Substitutions in a minibinder against an Aeromonas DNA-binding protein

A phenylalanine is the only aromatic residue at this site on the target, a DNA-binding protein from Aeromonas. It lies among methionine and leucine side chains, beside a long helical stretch rich in glutamate, arginine and lysine.

Target sequence, possibly a single domain of the protein: MSEFIKVILNQRSLRAALRELTFEQLTEAKEKLDVVFKEREDVELKLMQEQEERQAKLAEFQAMLEQAGIDPNELLGAGEGKSAKGTAAKRTRAPRPAKYKYTEDGVEKTWTGQGRMPKAIAHAVENGTALESFLI

Starting minibinder, 71 residues: SAELFRRILRHLRDVFILEVRYLYSIYKAEAQSGNAEEARREYRRSLRIVTRRFLRTRRRLEEKFAEMANQ

A model of the two together, with the target as the first chain:
């Protein structure tokens, strides 16, 4: 996660950083952020609608298979037919899946690669362990 | 019945079409906000997976139709 993003997501840091701006500059920044937010919101709504439409159509298909006496799991595979996430598509703006796996205090934990690096990983990297060694 | 199987095949095609549209929408969103080349590679990979799954499922379904027609 970039330093810019860390500041934006922390109210105190954001307030301090924006104090350097004139009111006119602050207004311009808000307007530009609003535009970017609107663009992202439109994309997220479109993706959500398409996901819902796809899931509804899959449910109809599975119901028709059952009407015909065909087990959807036999046809589609156990992990693909009944699971809500049988399709391989990924979303870029949704919470990211874990990218790294590590052990801390005997407990296995994960990290997305976003945001603050876990202490266990940071210490290992500082001591010469490659970050790639934690990749899932 | 043959009519029911034809409807099922049509629905399978419709599911595939919607899956491809969804993958394309994800690709467009990723390309606009990040690395377009990486987004394109992910789209191509996902499209191959979804297409192979569709073709396999259609073949299995046609085999089921043939089995049920012989009974």
């Amino acid at each position: 996660m970039s330093e810019f993003i860390k500041v934006i997501l922390n109210q105190r840091s954001l307030r301090a950083a924006l104090r350097e701006l004139t009111f006119e500059q602050l207004t311009e920044a808000k307007e530009k952020l609003d535009v970017v937010f609107k663009e992202r919101e439109d994309v997220e709504l479109k993706l959500m609608q398409e996901q819902e439409e796809r899931q509804a159509k899959l449910a109809e298909f599975q119901a028709m298979l059952e009407q015909a006496g065909i087990d959807p799991n036999e046809l589609l595979g156990a992990g693909e037919g009944k699971s809500a996430k049988g399709t391989a598509a990924k979303r870029t703006r949704a919470p990211r899946p874990a990218k790294y796996k590590y052990t801390e205090d005997g407990v296995e934990k994960t990290w997305t690669g976003q945001g603050r690096m876990p202490k266990a990983i940071a210490h290992a990297v500082e001591n010469g362990t490659a970050l790639e060694s934690f990749l899932i | 019945s043959a009519e029911l199987f034809r409807r099922i095949l049509r629905h399978l095609r419709d599911v595939f079409i919607l899956e491809v549209r969804y993958l394309y929408s994800i690709y467009k969103a990723e390309a606009q906000s990040g690395n377009a080349e990486e987004a394109r590679r992910e789209y191509r990979r996902s499209l191959r997976i979804v297409t192979r799954r569709f073709l396999r499922t259609r073949r299995r379904l046609e085999e089921k139709f043939a089995e049920m027609a012989n009974q």

All structures and binding changes described here were computed, not measured. In the starting model, binder helix 1 ran along the target from Ala68, past that phenylalanine, Phe61, to Leu47. Helix 2 met the target around Ile70 and Leu75. Each design made substitutions in the best binder so far, called the parent sequence.

1. V15P+E19Q changed the middle of helix 1, where Val15 had rested against target Lys57 and Leu58, and Glu19 against target Arg54. The variant behaved in the prediction as a severely compromised binder. It could not be placed reliably on the target. Proline lacks the backbone amide hydrogen that a helix needs, so distortion of helix 1 was a likely cause, although the lost charge at position 19 may have contributed.

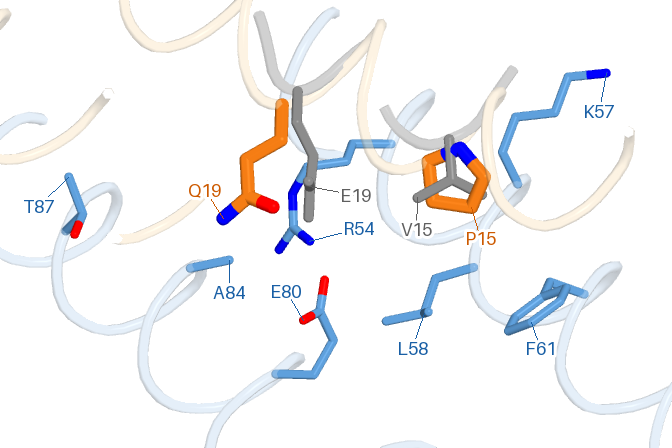
V15P+E19Q near target Arg54, Lys57 and Leu58, with old side chains in gray, new ones in orange and target residues in blue. Dashes in these pictures mark polar contacts in a single prediction; the description keeps to bonds found in a majority of the models.

2. D14E+R60L altered both helices. Asp14 had formed a salt bridge with target Lys57, while Arg60 had touched target Leu75 and hydrogen-bonded to its backbone. The predicted interaction with the target was essentially unaffected, and the parent sequence stayed. Glu14 kept the salt bridge, and Leu60 still met Leu75 without the hydrogen bond, which suggested that this bond was dispensable.

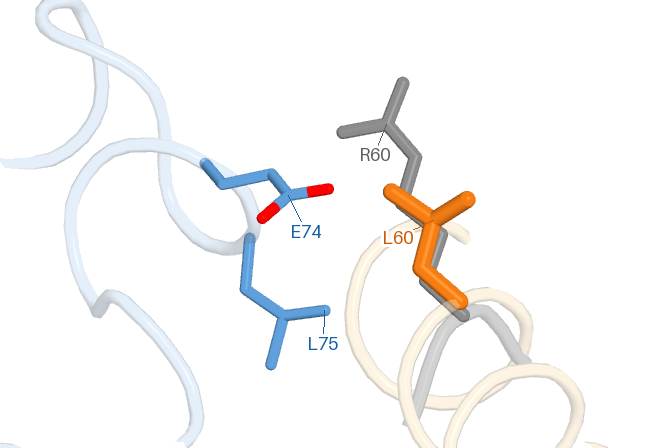
R60L beside target Glu74 and Leu75.

3. H11S+L18A shortened two helix 1 side chains. His11 had contacted target Phe61 and Met64, and Leu18 had lain across target Glu53, Arg54 and Lys57. In terms of predicted binding, the variant was improved, and it became the parent sequence. Ser11 retained only Phe61 and Ala18 only Arg54, but binder Val15 now reached Phe61 too. Smaller side chains may have let the helix settle against the ring, though neither substitution was tested alone.

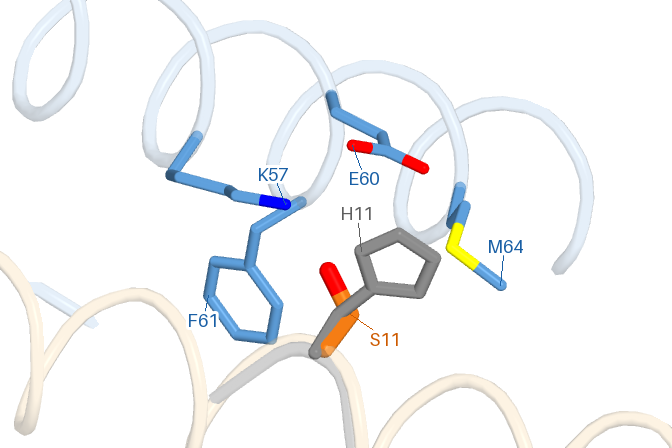
H11S beside target Phe61 and Met64.

4. I8L+V15S+A18L+Y22F ran along helix 1. Ile8 had touched target Phe61 and Met64; Val15, target Lys57, Leu58 and Phe61; and Ala18, target Arg54. Tyr22 had hydrogen-bonded to target Gln51. The set made computed binding no different overall and was not kept. Ser15 made little contact and Phe22 lost the hydrogen bond, whereas Leu8 added target Leu65 and Leu18 added Lys57. Gains and losses may have cancelled.

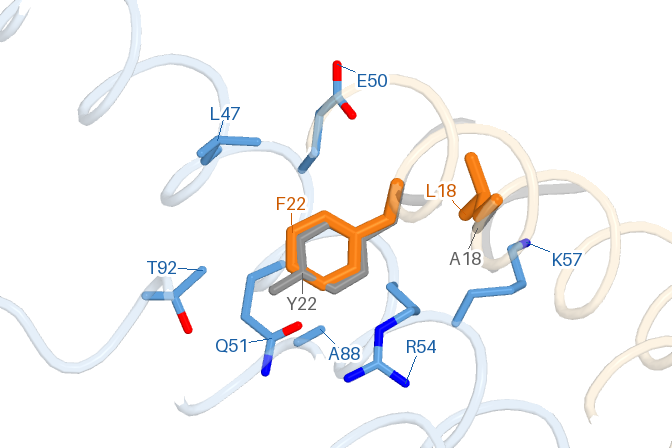
Y22F and A18L near target Leu47, Gln51, Arg54 and Lys57.

5. S25A+A29V+Q32M+E42A mainly concerned the far end of helix 1. Ser25 had hydrogen-bonded to target Glu50, Ala29 and Gln32 had grazed target Val43, and Glu42 on helix 2 had no consistent partner. These substitutions were expected to strengthen the complex, and all four entered the parent sequence. Ala25 now lay against target Leu47 and Glu50, Val29 against target Val43, Glu44 and Leu47, and Met32 against target Arg40 and Val43. Binder Ile26 also gained Leu47. Together they probably buried a nonpolar patch on this otherwise highly charged helix.

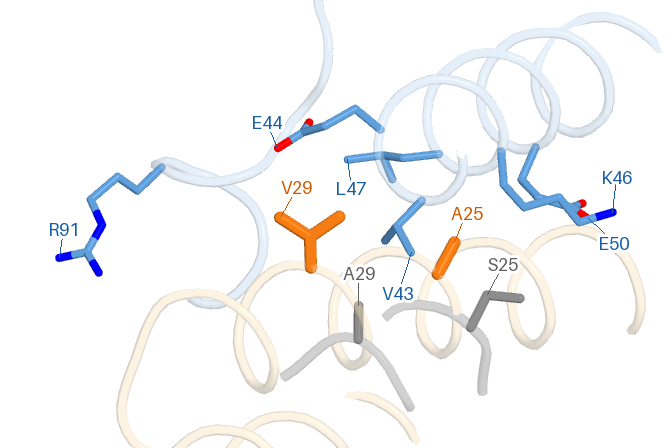
A29V and S25A facing target Val43, Glu44, Leu47 and Glu50.

6. A18L+R21T+A25L+S33T replaced Ala18, which had touched target Arg54 and Lys57, and Arg21 and Ala25, which had shared target Glu50. Ser33 had just reached target Arg40. In the model, these substitutions within the binding region disfavored binding, and they were dropped. Leu18 and Leu25 added target Glu53 and Lys46, respectively, but the binder shifted, separating its Val15, Ile26 and Val29 from target Phe61, Leu47 and Glu44. The larger side chains may have wedged the helices apart.

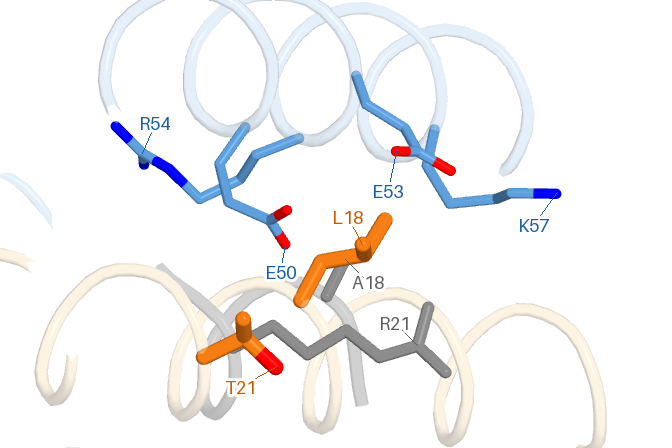
A18L and R21T near target Glu50, Glu53, Arg54 and Lys57.

7. L12N+I26V+K28E+K64L spanned both helices. Leu12 had contacted target Phe61, Ile26 target Leu47, and Lys64 target Ile70, while Lys28 had brushed target Val43. This variant behaved in the model as a far poorer binder and was discarded. No dependable arrangement of the complex emerged, so contacts could not identify the cause. One plausible contributor was polar asparagine, a weak helix former, replacing leucine beside the aromatic ring.

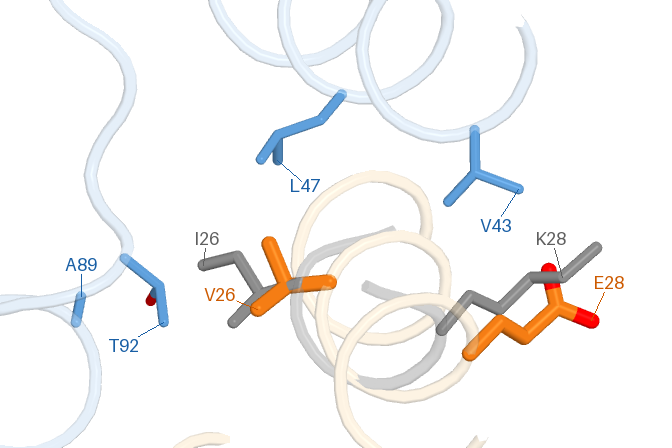
I26V and K28E near target Val43 and Leu47, with the variant laid onto the pose of the parent sequence.

8. Y22R+I26V changed residues one turn apart on helix 1. Tyr22 had spread over target Leu47, Glu50, Gln51 and Arg54, and Ile26 had shared Leu47. The modelled interaction was about the same, so the parent sequence stood. Arg22 lost Leu47 and the hydrogen bond to Gln51, and brought a positive charge near Arg54. Val26 kept Leu47, and binder Met68 gained target Ile70. The contacts did not clearly explain this tolerance.

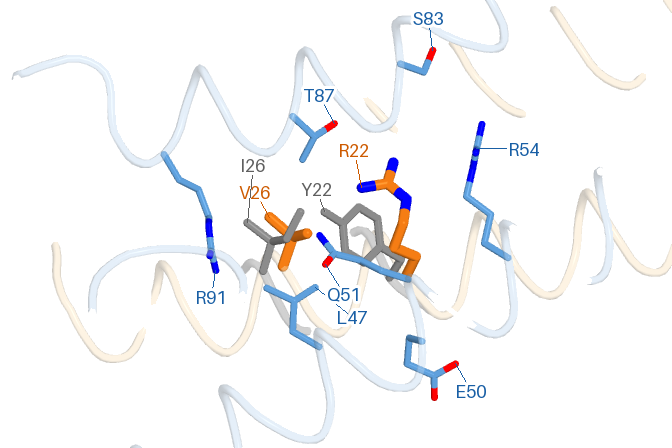
Y22R+I26V beside target Leu47, Glu50, Gln51 and Arg54.

9. M32Y+S33Y+T57I+R60Q altered a pair on each helix. Met32 had covered target Arg40 and Val43, Ser33 had skimmed Arg40, and Thr57 and Arg60 had both met target Leu75. Binding-wise, the variant was predicted to be impaired, and it was set aside. Tyr33 hydrogen-bonded to target Arg40 and Glu44, but Tyr32 lost Val43, Ile57 hardly reached Leu75, and Gln60 lacked the backbone hydrogen bond. The new polar contacts apparently did not repay the lost nonpolar packing.

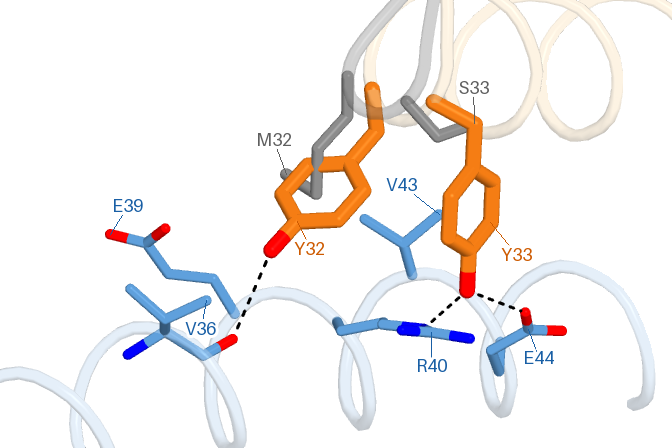
M32Y and S33Y near target Glu39, Arg40, Val43 and Glu44.

10. R7L+L12F+A25V+E30D lay entirely in helix 1. Arg7 had grazed target Met64, Leu12 had touched target Phe61, Ala25 had met target Leu47 and Glu50, and Glu30 had no regular partner. The combination made predicted binding weaker and was not carried forward. Phe12 kept Phe61, Asp30 reached target Thr92, and Val25 added target Lys46, but binder Val29 lost target Glu44 and Leu47. As in design 6, bulk at position 25 may have loosened the neighboring packing.

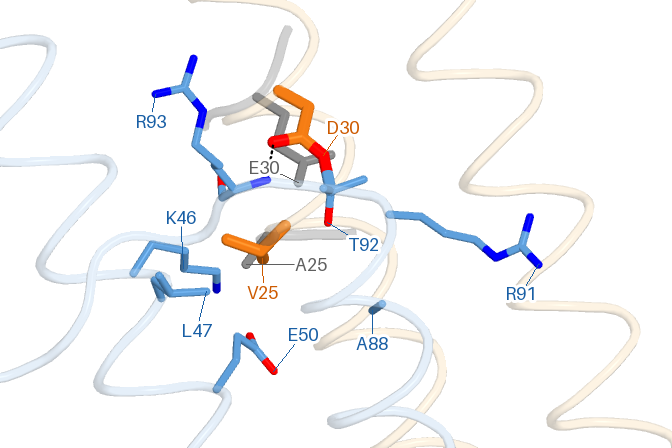
A25V and E30D near target Lys46, Leu47, Glu50 and Thr92.

11. F16Y+R60G changed Phe16, a helix 1 residue without lasting target contact, and Arg60, which had hydrogen-bonded to the backbone of target Leu75. The pair was expected to leave the strength of the complex about unchanged and was not adopted. Tyr16 found no partner, and Gly60 scarcely met Leu75. Together with design 2, this suggested that the arginine contributed little.

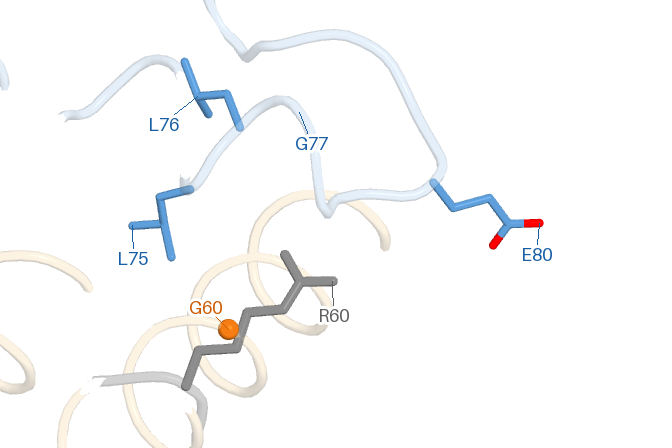
R60G near target Leu75, Leu76, Gly77 and Glu80.

12. I26V+S33R+R53L+A69L replaced Ile26, which had rested on target Leu47, and three peripheral residues. Ser33 had brushed target Arg40, Arg53 had brushed target Glu80, and Ala69 had no stable contact. These substitutions had a neutral influence on computed binding, leaving the parent sequence in place. Val26 retained Leu47, Leu53 met target Ala84, and Arg33 lay against the like-charged Arg40. A salt bridge gained between binder Arg21 and target Glu50 may have offset some repulsion.

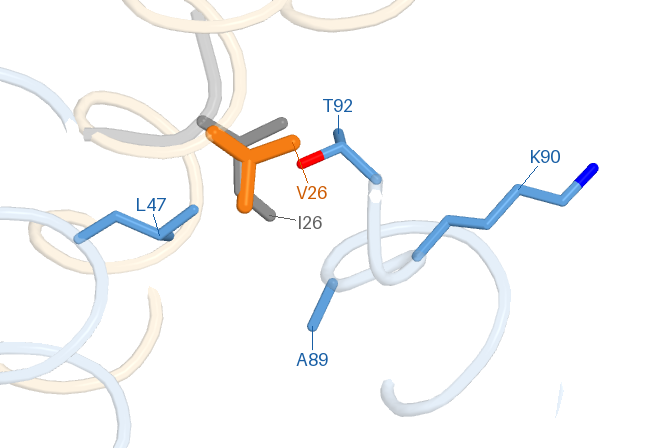
I26V beside target Leu47.

13. I8V+S11F+L12Y+K28R changed three helix 1 residues that had touched target Phe61, plus Lys28 at the edge of target Val43. The variant behaved in the prediction as a binder equivalent to the parent sequence, which was retained. The binder shifted, yet Val8, Phe11 and Tyr12 all met Phe61. Phe11 added target Glu60 and Met64, and Arg28 settled on Val43. A small residue at position 11 therefore seemed not to be essential.

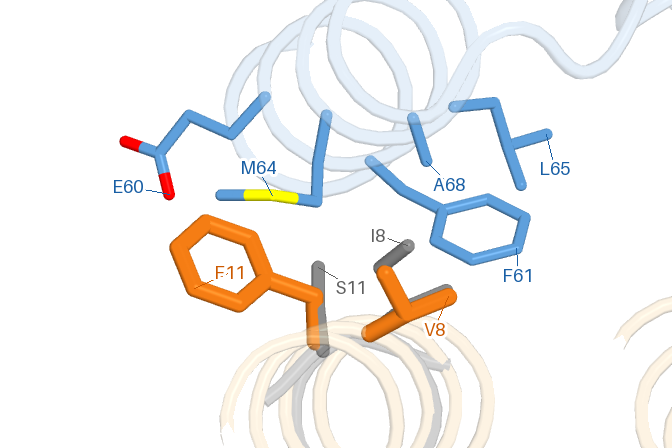
S11F and I8V near target Glu60, Phe61 and Met64, with the old binder laid onto the new pose.

14. Y22R+E63R replaced Tyr22, the hydrogen-bond partner of target Gln51, and Glu63, a helix 2 residue with no persistent contact. The computed interaction was largely unaffected, and neither substitution was kept. The binder moved, leaving Arg22 against target Gln51 and Arg54 despite the latter's positive charge. As in design 8, the tyrosine appeared less important than its broad contacts implied.

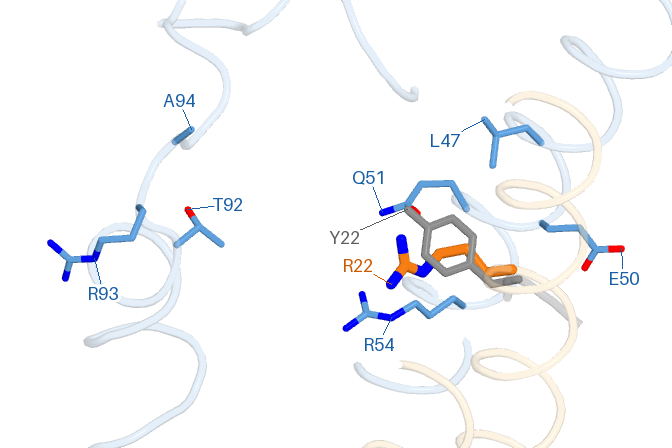
Y22R among target Leu47, Glu50, Gln51 and Arg54.

15. K28E+R56V removed two positive side chains. Lys28 had lightly touched target Val43, and Arg56 on helix 2 had no steady partner in the parent sequence. In modelled binding, the variant was effectively unchanged, and it was not retained. Glu28 formed a salt bridge with target Lys46, as did binder Arg21 with target Glu50, but competition from water may have limited their value. The result also made K28E an unlikely sole cause of the large loss in design 7.

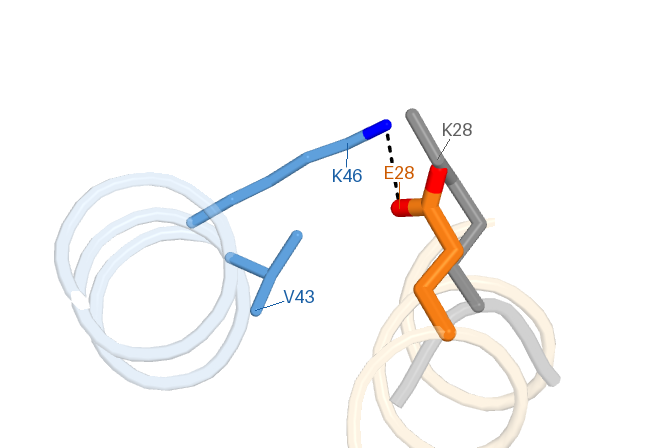
K28E beside target Val43 and Lys46.

16. R7M+R21M+K28R+A42K involved the margins of the interface. Arg7 had skimmed target Met64, Arg21 had leaned on target Glu50, Lys28 had grazed target Val43, and Ala42 had no consistent contact. The substitutions made predicted binding no different to speak of, and the parent sequence remained. Met7 and Met21 made only glancing contacts, while Arg28 lay against Val43, probably an even exchange of minor interactions.

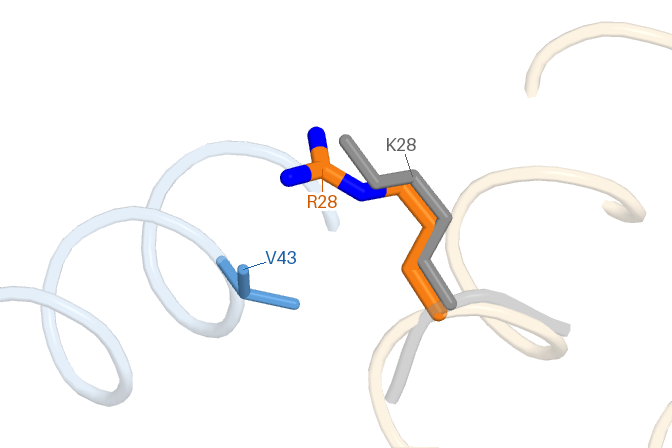
K28R beside target Val43.

The best predicted binder overall was design 5, which carried H11S+L18A+S25A+A29V+Q32M+E42A relative to the start.

Final sequence: SAELFRRILRSLRDVFIAEVRYLYAIYKVEAMSGNAEEARRAYRRSLRIVTRRFLRTRRRLEEKFAEMANQ

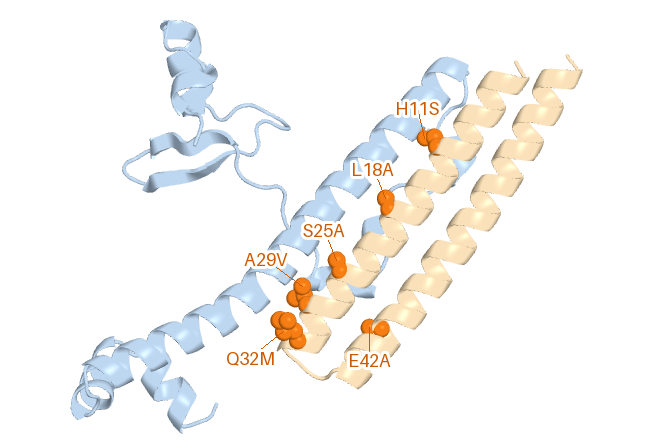
The final complex, with the target in pale blue, the binder in pale orange and side chains that differ from the start as orange spheres.

The predictions favored a binder whose first helix lay along two nonpolar patches on the target. Binder Ile8, Leu12 and Val15 covered the patch around target Phe61, while binder Ile26, Val29 and Met32 covered the one formed by target Val43 and Leu47. Medium-sized hydrophobic side chains suited both groups, although the first also accommodated aromatic residues at positions 11 and 12. Alanine was favored at binder position 25 and, less certainly, at 18. On helix 2, Thr57 and Leu61 met target Leu75, and Lys64 met target Ile70. Binder positions 22, 28 and 60 tolerated quite different side chains, and designs with added salt bridges or hydrogen bonds brought no predicted gain.

The predictions argued against proline within helix 1, larger residues at position 25, and substitutions that gave up packing on target Val43 and Leu75, and possibly against asparagine at position 12. Because every design combined substitutions, each of these preferences remained an inference about its position.